A flat, greasy patch ringed by charge is a hard thing to hold. The target here is a DDE-type integrase/transposase/recombinase from Leuconostoc, possibly only one domain of it; enzymes of this family cut and join DNA. Its site offers F120, I123, A124, A127 and W128 from helices, with K34 and V35 on a nearby strand and the charged residues K119 and D50 close by. A binder must cover the greasy part while answering the charges and exposed backbone around it.

Target sequence: MWVADVTYIQMPGDSHLYLGTVFDPEARNVLSHKVSTVRDGQFVADILTDALKHHDAPRYLHTDMGSEYTSSTFDEVMQKHQIRHSYSKKRHPYDNARIEAFHSILKRELIHPNQFSSKFELIARVAWYINWFNTKQINLIA

The binder is an 81-residue minibinder, and this starting design is the first parent:

Starting binder: HSISMSLEDRAEKLKIVLKIFKQLLDVLGDDEDELSKKDIKVLKKFFKAIKNDPEFMKAIKKDEEDKKILMRLKKIIKKLQ

Predicted structure:
């Protein structure tokens, strides 16, 4: 089962960016991510599609009931890959806690301590942080 | 050092850089002229790195989206300098 979520990252001024992720809670790996100015069905569909380029489809994907995850655009990707949608918050507390912990750690370790000079710097730092997070966990599994 | 492991690791890191630029272009939209001098310098360094990386070029040939982004980035460099 995979878990998907969207969080936002506060930028200087009154702007923000969205970070979307698809996460494998068993492997503790981020399978795909995207930073964007929009939080629509296409945004989350792109993230899922990218995860499916490199990984076999799961039987279930857990999300909240946000309009991005209930959109027809997102549902088309789900149906194409025969993935069943799971919305049950009570049945998946461990899986939800892991993606929430990842987003909280990313904000505490990367976002809050830094002053990003540009959107480019933020996008780059998030990508390298996620690559480090994924390779560090693999190295710790012995 | 292992040539095959080192070349493949570099190609994977260069693909991450390419996806960083893809996200940047999506965030900027039609305002590609708003790339800073620092951003353009990083982009030029990226093209120098891929010019000498056959593993990256091999990986790019397999992905139509990656090829399109690379061509768009090449066009941006040529337009600006």
């Amino acid at each position: 089962m995979w878990v998907a979520d969207v969080t936002y990252i506060q930028m200087p001024g009154d702007s923000h960016l969205y970070l979307g992720t698809v996460f494998d809670p068993e492997a503790r790996n981020v399978l795909s991510h995207k930073v964007s100015t929009v939080r629509d069905g296409q945004f989350v569909a792109d993230i899922l599609t990218d995860a499916l380029k490199h990984h076999d489809a799961p039987r279930y994907l857990h999300t909240d009931m946000g309009s991005e995850y209930t959109s027809s655009t997102f549902d088309e990707v789900m149906q194409k890959h025969q993935i069943r949608h799971s919305y049950s918050k009570k049945r998946h507390p461990y899986d939800n806690a892991r993606i929430e912990a990842f987003h909280s750690i990313l904000k505490r370790e990367l976002i809050h301590p830094n002053q990003f000079s540009s959107k480019f710097e933020l996008i780059a730092r998030v990508a390298w942080y996620i690559n480090w997070f994924n390779t560090k966990q693999i190295n710790l599994i012995a | 050092h292992s040539i095959s492991m080192s070349l493949e690791d570099r190609a994977e890191k260069l693909k991450i850089v390419l996806k960083i630029f893809k996200q940047l272009l999506d965030v900027l939209g039609d305002d590609e002229d708003e790339l800073s001098k620092k951003d353009i310098k990083v982009l030029k360094k990226f093209f120098k790195a891929i010019k000498n990386d056959p593993e990256f070029m091999k990986a790019i040939k397999k992905d139509e989206e990656d090829k399109k982004i690379l061509m768009r980035l090449k066009k941006i460099i040529k337009k600006l300098q």

In it, binder residues K13, I16, V17 and I20 on helix 1 meet target W128, and D39, V42 and L43 on helix 2 lie near target F120. Structures and outcomes alike are computed, not measured: the effects below are likely, but no experiment has confirmed them. A candidate replaces the parent only if it is predicted to bind better.

Binder F21, on helix 1, makes only a glancing contact with target F120. Is F21->L tolerated without loss of affinity?

Prediction: No, affinity is likely lost, and the parent stays. L21 has no lasting contact with the target. Nearby, I20 lets go of I123 and V27 of K119, although D26 now also lies against K34. Leucine is smaller than phenylalanine and has no ring, which may be why the neighbors shift.

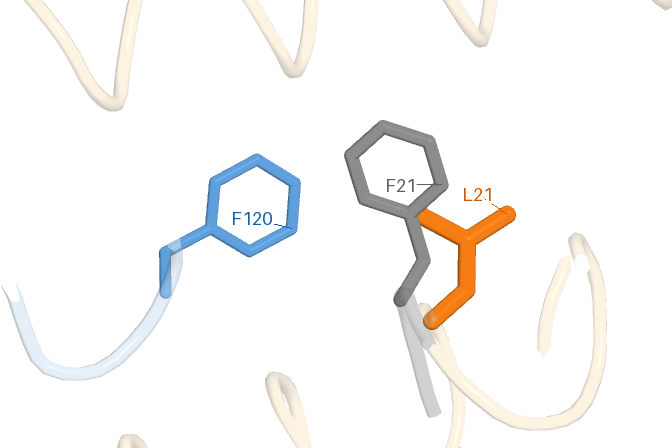
Close-up of F21->L, with the old side chain gray, the new one orange and target residue F120 blue. These views use one predicted model apiece and draw its polar contacts as dashes; the text follows the consensus of the predictions, so the two can differ.

Binder Q23, on helix 1, touches target K34 and I123 and hydrogen-bonds to the backbone of V35. One turn on, V27 touches S36, K119 and I123. Could Q23->R and V27->I together cost the binder some of its grip on the target?

Prediction: Yes, the grip likely loosens, and by a lot; the parent stays. The model cannot place this candidate reliably, so there are no new contacts to read. One plausible inference is that a positive arginine sits poorly beside K34, but the two mutations cannot be separated.

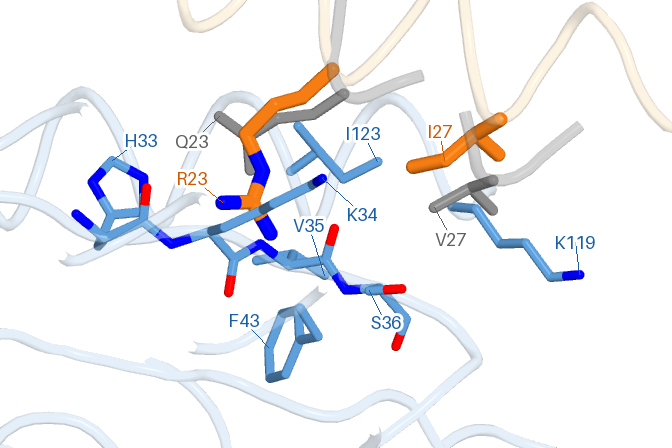
Close-up of Q23->R and V27->I laid onto the earlier design's pose, with target residues H33, K34, V35, S36, F43, K119 and I123.

Take Q23 again, with the same contacts to K34, I123 and the V35 backbone. Predict the direction in which Q23->W shifts affinity for the target.

Prediction: Downward; affinity likely drops sharply, and the parent stays. Again no trustworthy placement emerges. Tryptophan is much bulkier than glutamine, so crowding is a reasonable guess, though no contacts are available to test it.

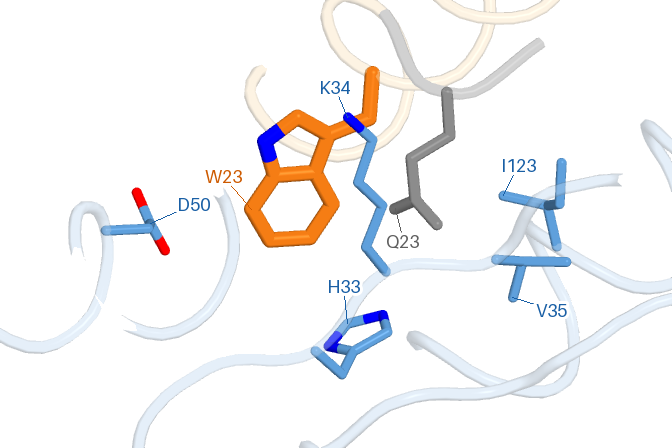
Close-up of Q23->W, with target residues H33, K34, V35, D50 and I123.

Binder V17, on helix 1, rests against target W128. Is V17->F tolerated without loss of affinity?

Prediction: Yes, and affinity likely even improves, so this candidate becomes the parent. F17 touches the same residue, W128. The gain probably comes from a larger, aromatic side chain covering more of the tryptophan.

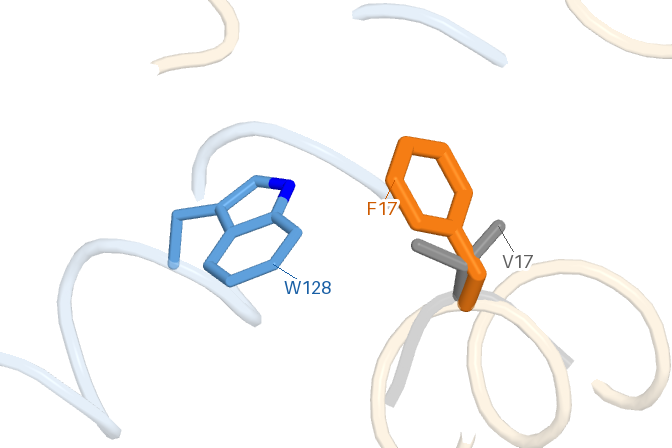
Close-up of V17->F, with target residue W128.

Binder D30 lies in the loop after helix 1 and has no lasting contact with the target. Could D30->Q cost the binder some of its grip?

Prediction: No, the grip likely stays as before, and the parent is kept. Q30 finds no lasting contact either, so losing the negative charge here seems to matter little.

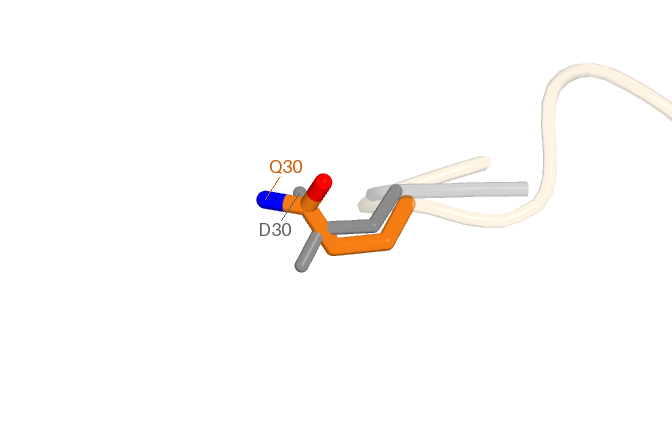
Close-up of D30->Q, where no target residue is close enough to be drawn.

In the current parent, F17 covers target W128, while L43 on helix 2 touches target F120. Predict the direction in which F17->M and L43->Y, made together, shift affinity for the target.

Prediction: Downward; affinity likely drops sharply, and the parent stays. M17 still touches W128, but Y43 loses F120. New contacts appear elsewhere (F21 with F120, L24 with I123, and a salt bridge from E65 to K53), yet they do not make up the loss. Methionine has no aromatic ring to offer W128, which may contribute; the pair leaves each mutation's share unknown.

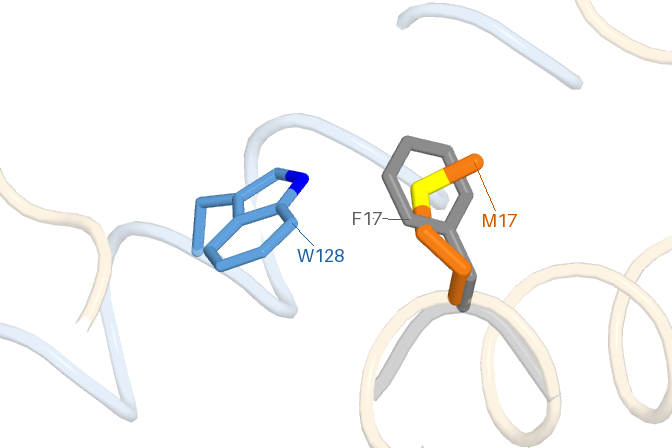
Close-up of the F17->M part of this candidate, with target residue W128.

Binder I16, on helix 1, touches target W128 and N131. Is I16->V tolerated without loss of affinity?

Prediction: No, affinity is likely lost, and the parent stays. V16 keeps W128 and picks up A127 but no longer reaches N131. Valine is one carbon shorter, so it probably fills this spot less well.

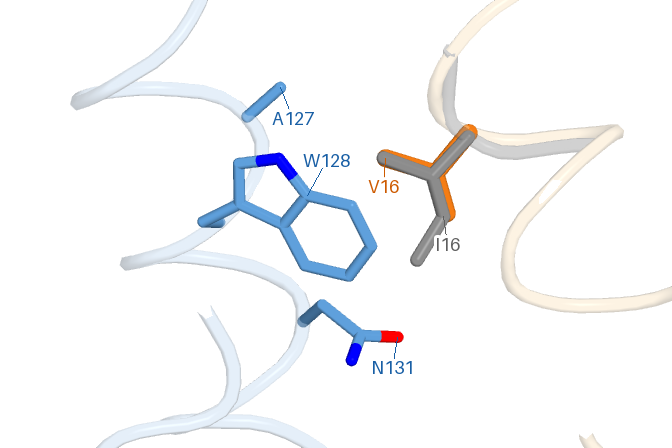
Close-up of I16->V, with target residues A127, W128 and N131.

Binder D39, on helix 2, lies against target F120. Could D39->L cost the binder some of its grip on the target?

Prediction: Yes, the grip likely loosens greatly, and the parent stays. L39 still touches F120, but its neighbor L43 no longer does. A greasy side chain beside a greasy ring looks sensible on paper; the lost L43 contact may be part of the cost, though it hardly explains so large a drop.

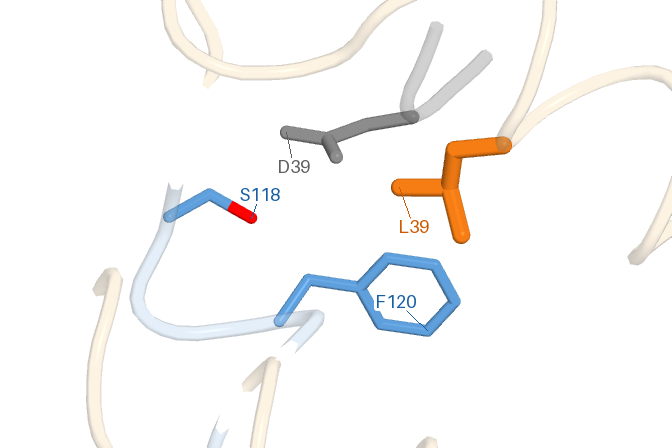
Close-up of D39->L, with target residues S118 and F120.

Binder D26, on helix 1, forms a salt bridge with target K34. Predict the direction in which D26->R shifts affinity for the target.

Prediction: Downward; affinity likely drops, and the parent stays. R26 pairs with target D46 instead, while I20 loses I123 and Q23 loses K34. The likely reason is charge: arginine cannot pair with a lysine and should be repelled by it.

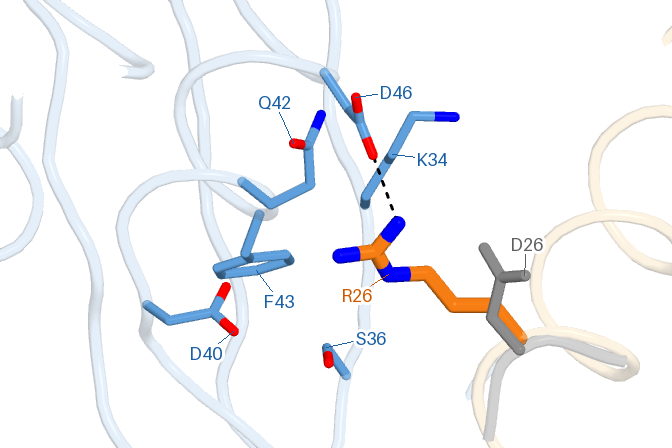
Close-up of D26->R, with target residues K34, S36, D40, Q42, F43 and D46.

Binder H1, at the loose start of the chain, has no lasting contact with the target; Q23 still holds K34, I123 and the V35 backbone. Are H1->N and Q23->L together tolerated without loss of affinity?

Prediction: No, affinity is likely lost, and the parent stays. N1 touches nothing lasting. L23 touches H33, K34 and I123 but gives up the hydrogen bond to V35, and I20 loses I123. Leucine's side chain cannot hydrogen-bond, which is the likelier source of the loss, though the mutations were not tried apart.

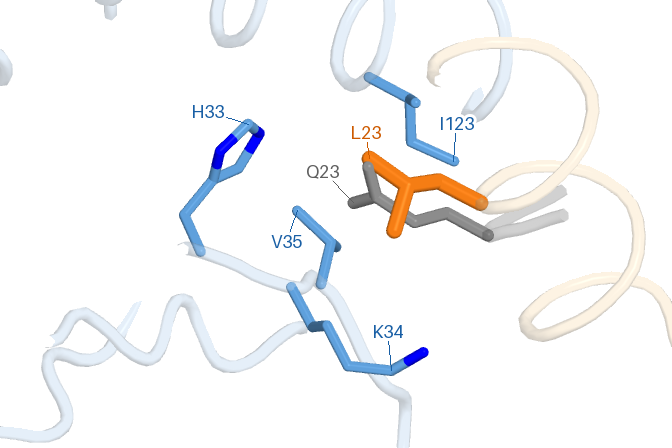
Close-up of the Q23->L part of this candidate, with target residues H33, K34, V35 and I123.

F17 still covers target W128 from the middle of helix 1. Could F17->P cost the binder some of its grip on the target?

Prediction: Yes, the grip likely loosens greatly, and the parent stays. P17 has no lasting contact, and K13, a turn earlier, also loses W128. Proline removes the aromatic ring and tends to disrupt helices, which fits both losses.

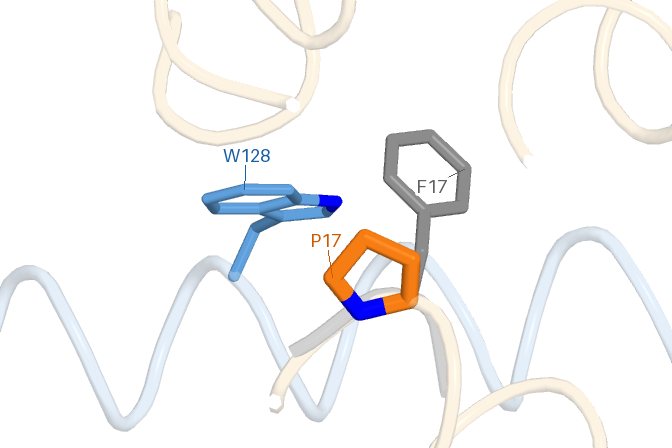
Close-up of F17->P, with target residue W128.

Binder I3 sits in the loop before helix 1, without lasting target contact. Predict the direction in which I3->V shifts affinity for the target.

Prediction: Neither direction; affinity is likely unchanged, and the parent stays. V3 is also free of the target, and the swap exchanges one greasy side chain for a slightly smaller one.

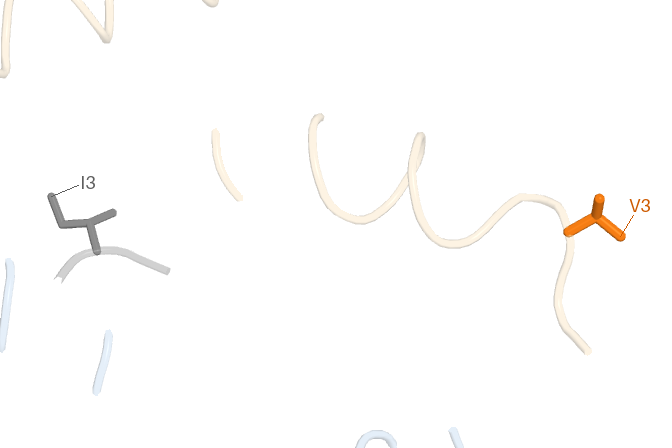
Close-up of I3->V, the old binder laid onto the new pose, where no target residue is close enough to be drawn.

Q23 touches K34 and I123 and hydrogen-bonds to the V35 backbone. Is Q23->N tolerated without loss of affinity?

Prediction: Yes, and affinity likely even improves; this candidate becomes the parent. N23 keeps every one of those contacts and adds V35 itself. L24 gains I123 while I20 loses it. Asparagine has the same amide group on a shorter chain, so it may fit closer while still bonding to the backbone.

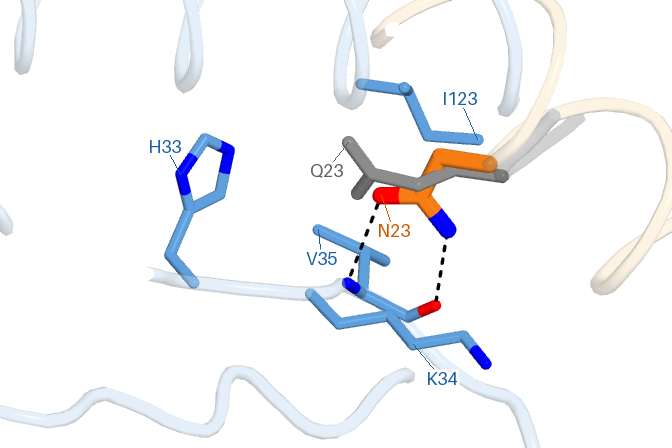
Close-up of Q23->N, with target residues H33, K34, V35 and I123.

Binder L24, on helix 1, now touches target F120 and I123, and E34, in the loop between helices, forms a salt bridge with target K119. Could L24->Y and E34->D together cost the binder some of its grip?

Prediction: No, the grip likely tightens, and this candidate becomes the parent. Y24 keeps F120 and I123 and adds K119. D34 trades the salt bridge for a side-chain hydrogen bond to the K119 backbone and contact with S118, and L35 gains F120. Tyrosine's larger aromatic surface may help, but the credit belongs to the pair.

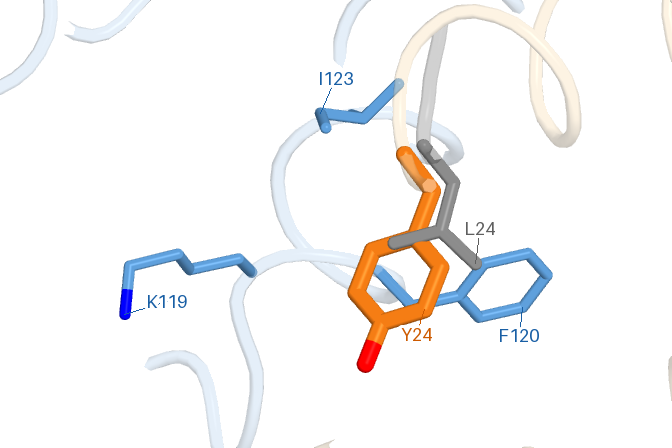
Close-up of the L24->Y part of this candidate, with target residues K119, F120 and I123.

In this parent, V27 on helix 1 touches target V35, K119 and I123. Predict the direction in which V27->S shifts affinity for the target.

Prediction: Downward; affinity likely drops sharply, and the parent stays. S27 keeps only a hydrogen bond from its own backbone to K119, and D34 loses S118. Serine is small and polar, so it probably cannot replace valine's greasy contacts.

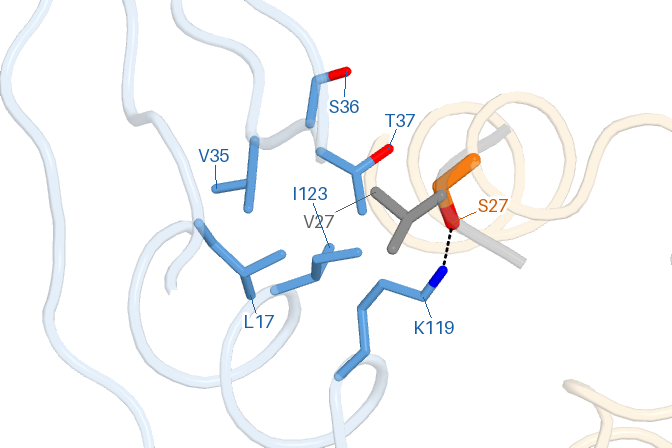
Close-up of V27->S, with target residues L17, V35, S36, T37, K119 and I123.

D26 holds its salt bridge with target K34, while loop residue D31 has no lasting contact. Are D26->E and D31->E together tolerated without loss of affinity?

Prediction: Yes, likely tolerated with affinity unchanged; the parent stays. E26 keeps the salt bridge, and E31 only grazes K119. Both mutations preserve negative charge, which probably explains the small effect.

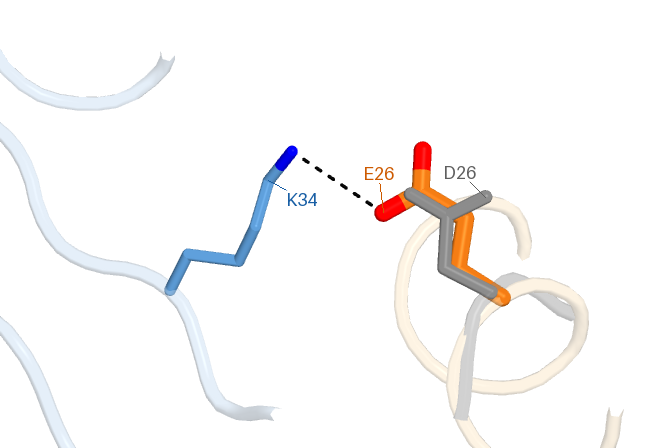
Close-up of the D26->E part of this candidate, with target residue K34.

Now D31, without lasting contact, changes alone. Could D31->E cost the binder some of its grip on the target?

Prediction: No, the grip likely stays as before, and the parent is kept. E31 makes no lasting contact, and the charge is the same.

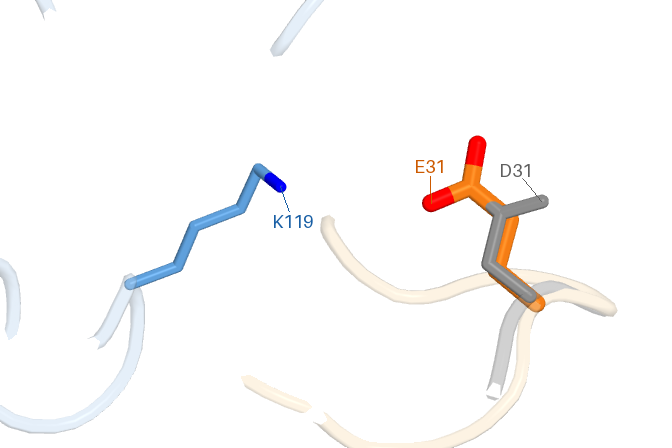
Close-up of D31->E, with target residue K119.

Binder K38, on helix 2, has no lasting contact with the target. Predict the direction in which K38->A shifts affinity for the target.

Prediction: Neither direction; affinity is likely unchanged, and the parent stays. A38 is equally free of the target, so neither the charge nor the length of lysine seems needed here.

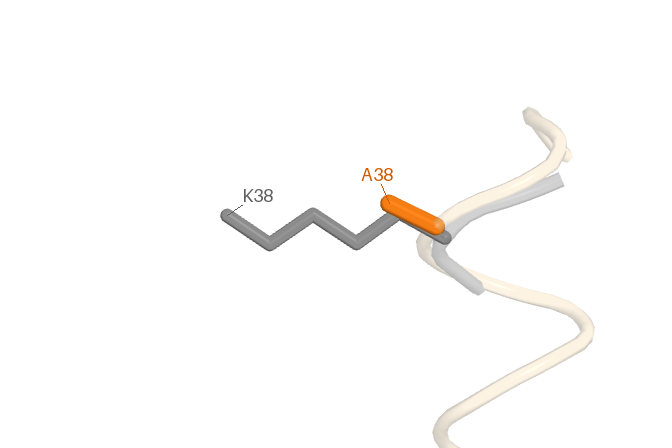
Close-up of K38->A, where no target residue is close enough to be drawn.

The best design is therefore the parent carrying V17->F, Q23->N, L24->Y and E34->D, predicted to bind far better than the starting design.

Final binder: HSISMSLEDRAEKLKIFLKIFKNYLDVLGDDEDDLSKKDIKVLKKFFKAIKNDPEFMKAIKKDEEDKKILMRLKKIIKKLQ

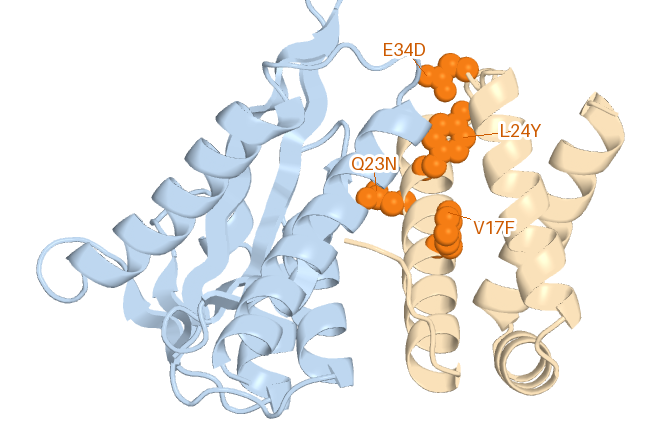
The whole final complex, with the target pale blue, the binder pale orange and the side chains that differ from the start shown as orange spheres.

What does this target want from a binder? The predictions favor a first helix that carries most of the interface. Position 17 wants an aromatic side chain over W128: phenylalanine is favored over valine, and proline is to be avoided. Position 16 favors isoleucine over the shorter valine, and position 27 needs a greasy residue rather than serine. Position 23 wants a compact side chain that can hydrogen-bond to the V35 backbone; asparagine is favored over glutamine, tryptophan fares badly, and arginine and leucine fared poorly in combination with other mutations. Position 26 should stay acidic to pair with K34. Phenylalanine is favored over leucine at 21, even with little direct contact.

Around F120, tyrosine at 24 and aspartate at 34 are favored as a pair, their separate shares unknown. On helix 2, aspartate at 39 is favored over leucine, a warning that more grease is not always better. Positions 3, 30, 31 and 38, away from lasting contact, appear to tolerate the changes tried.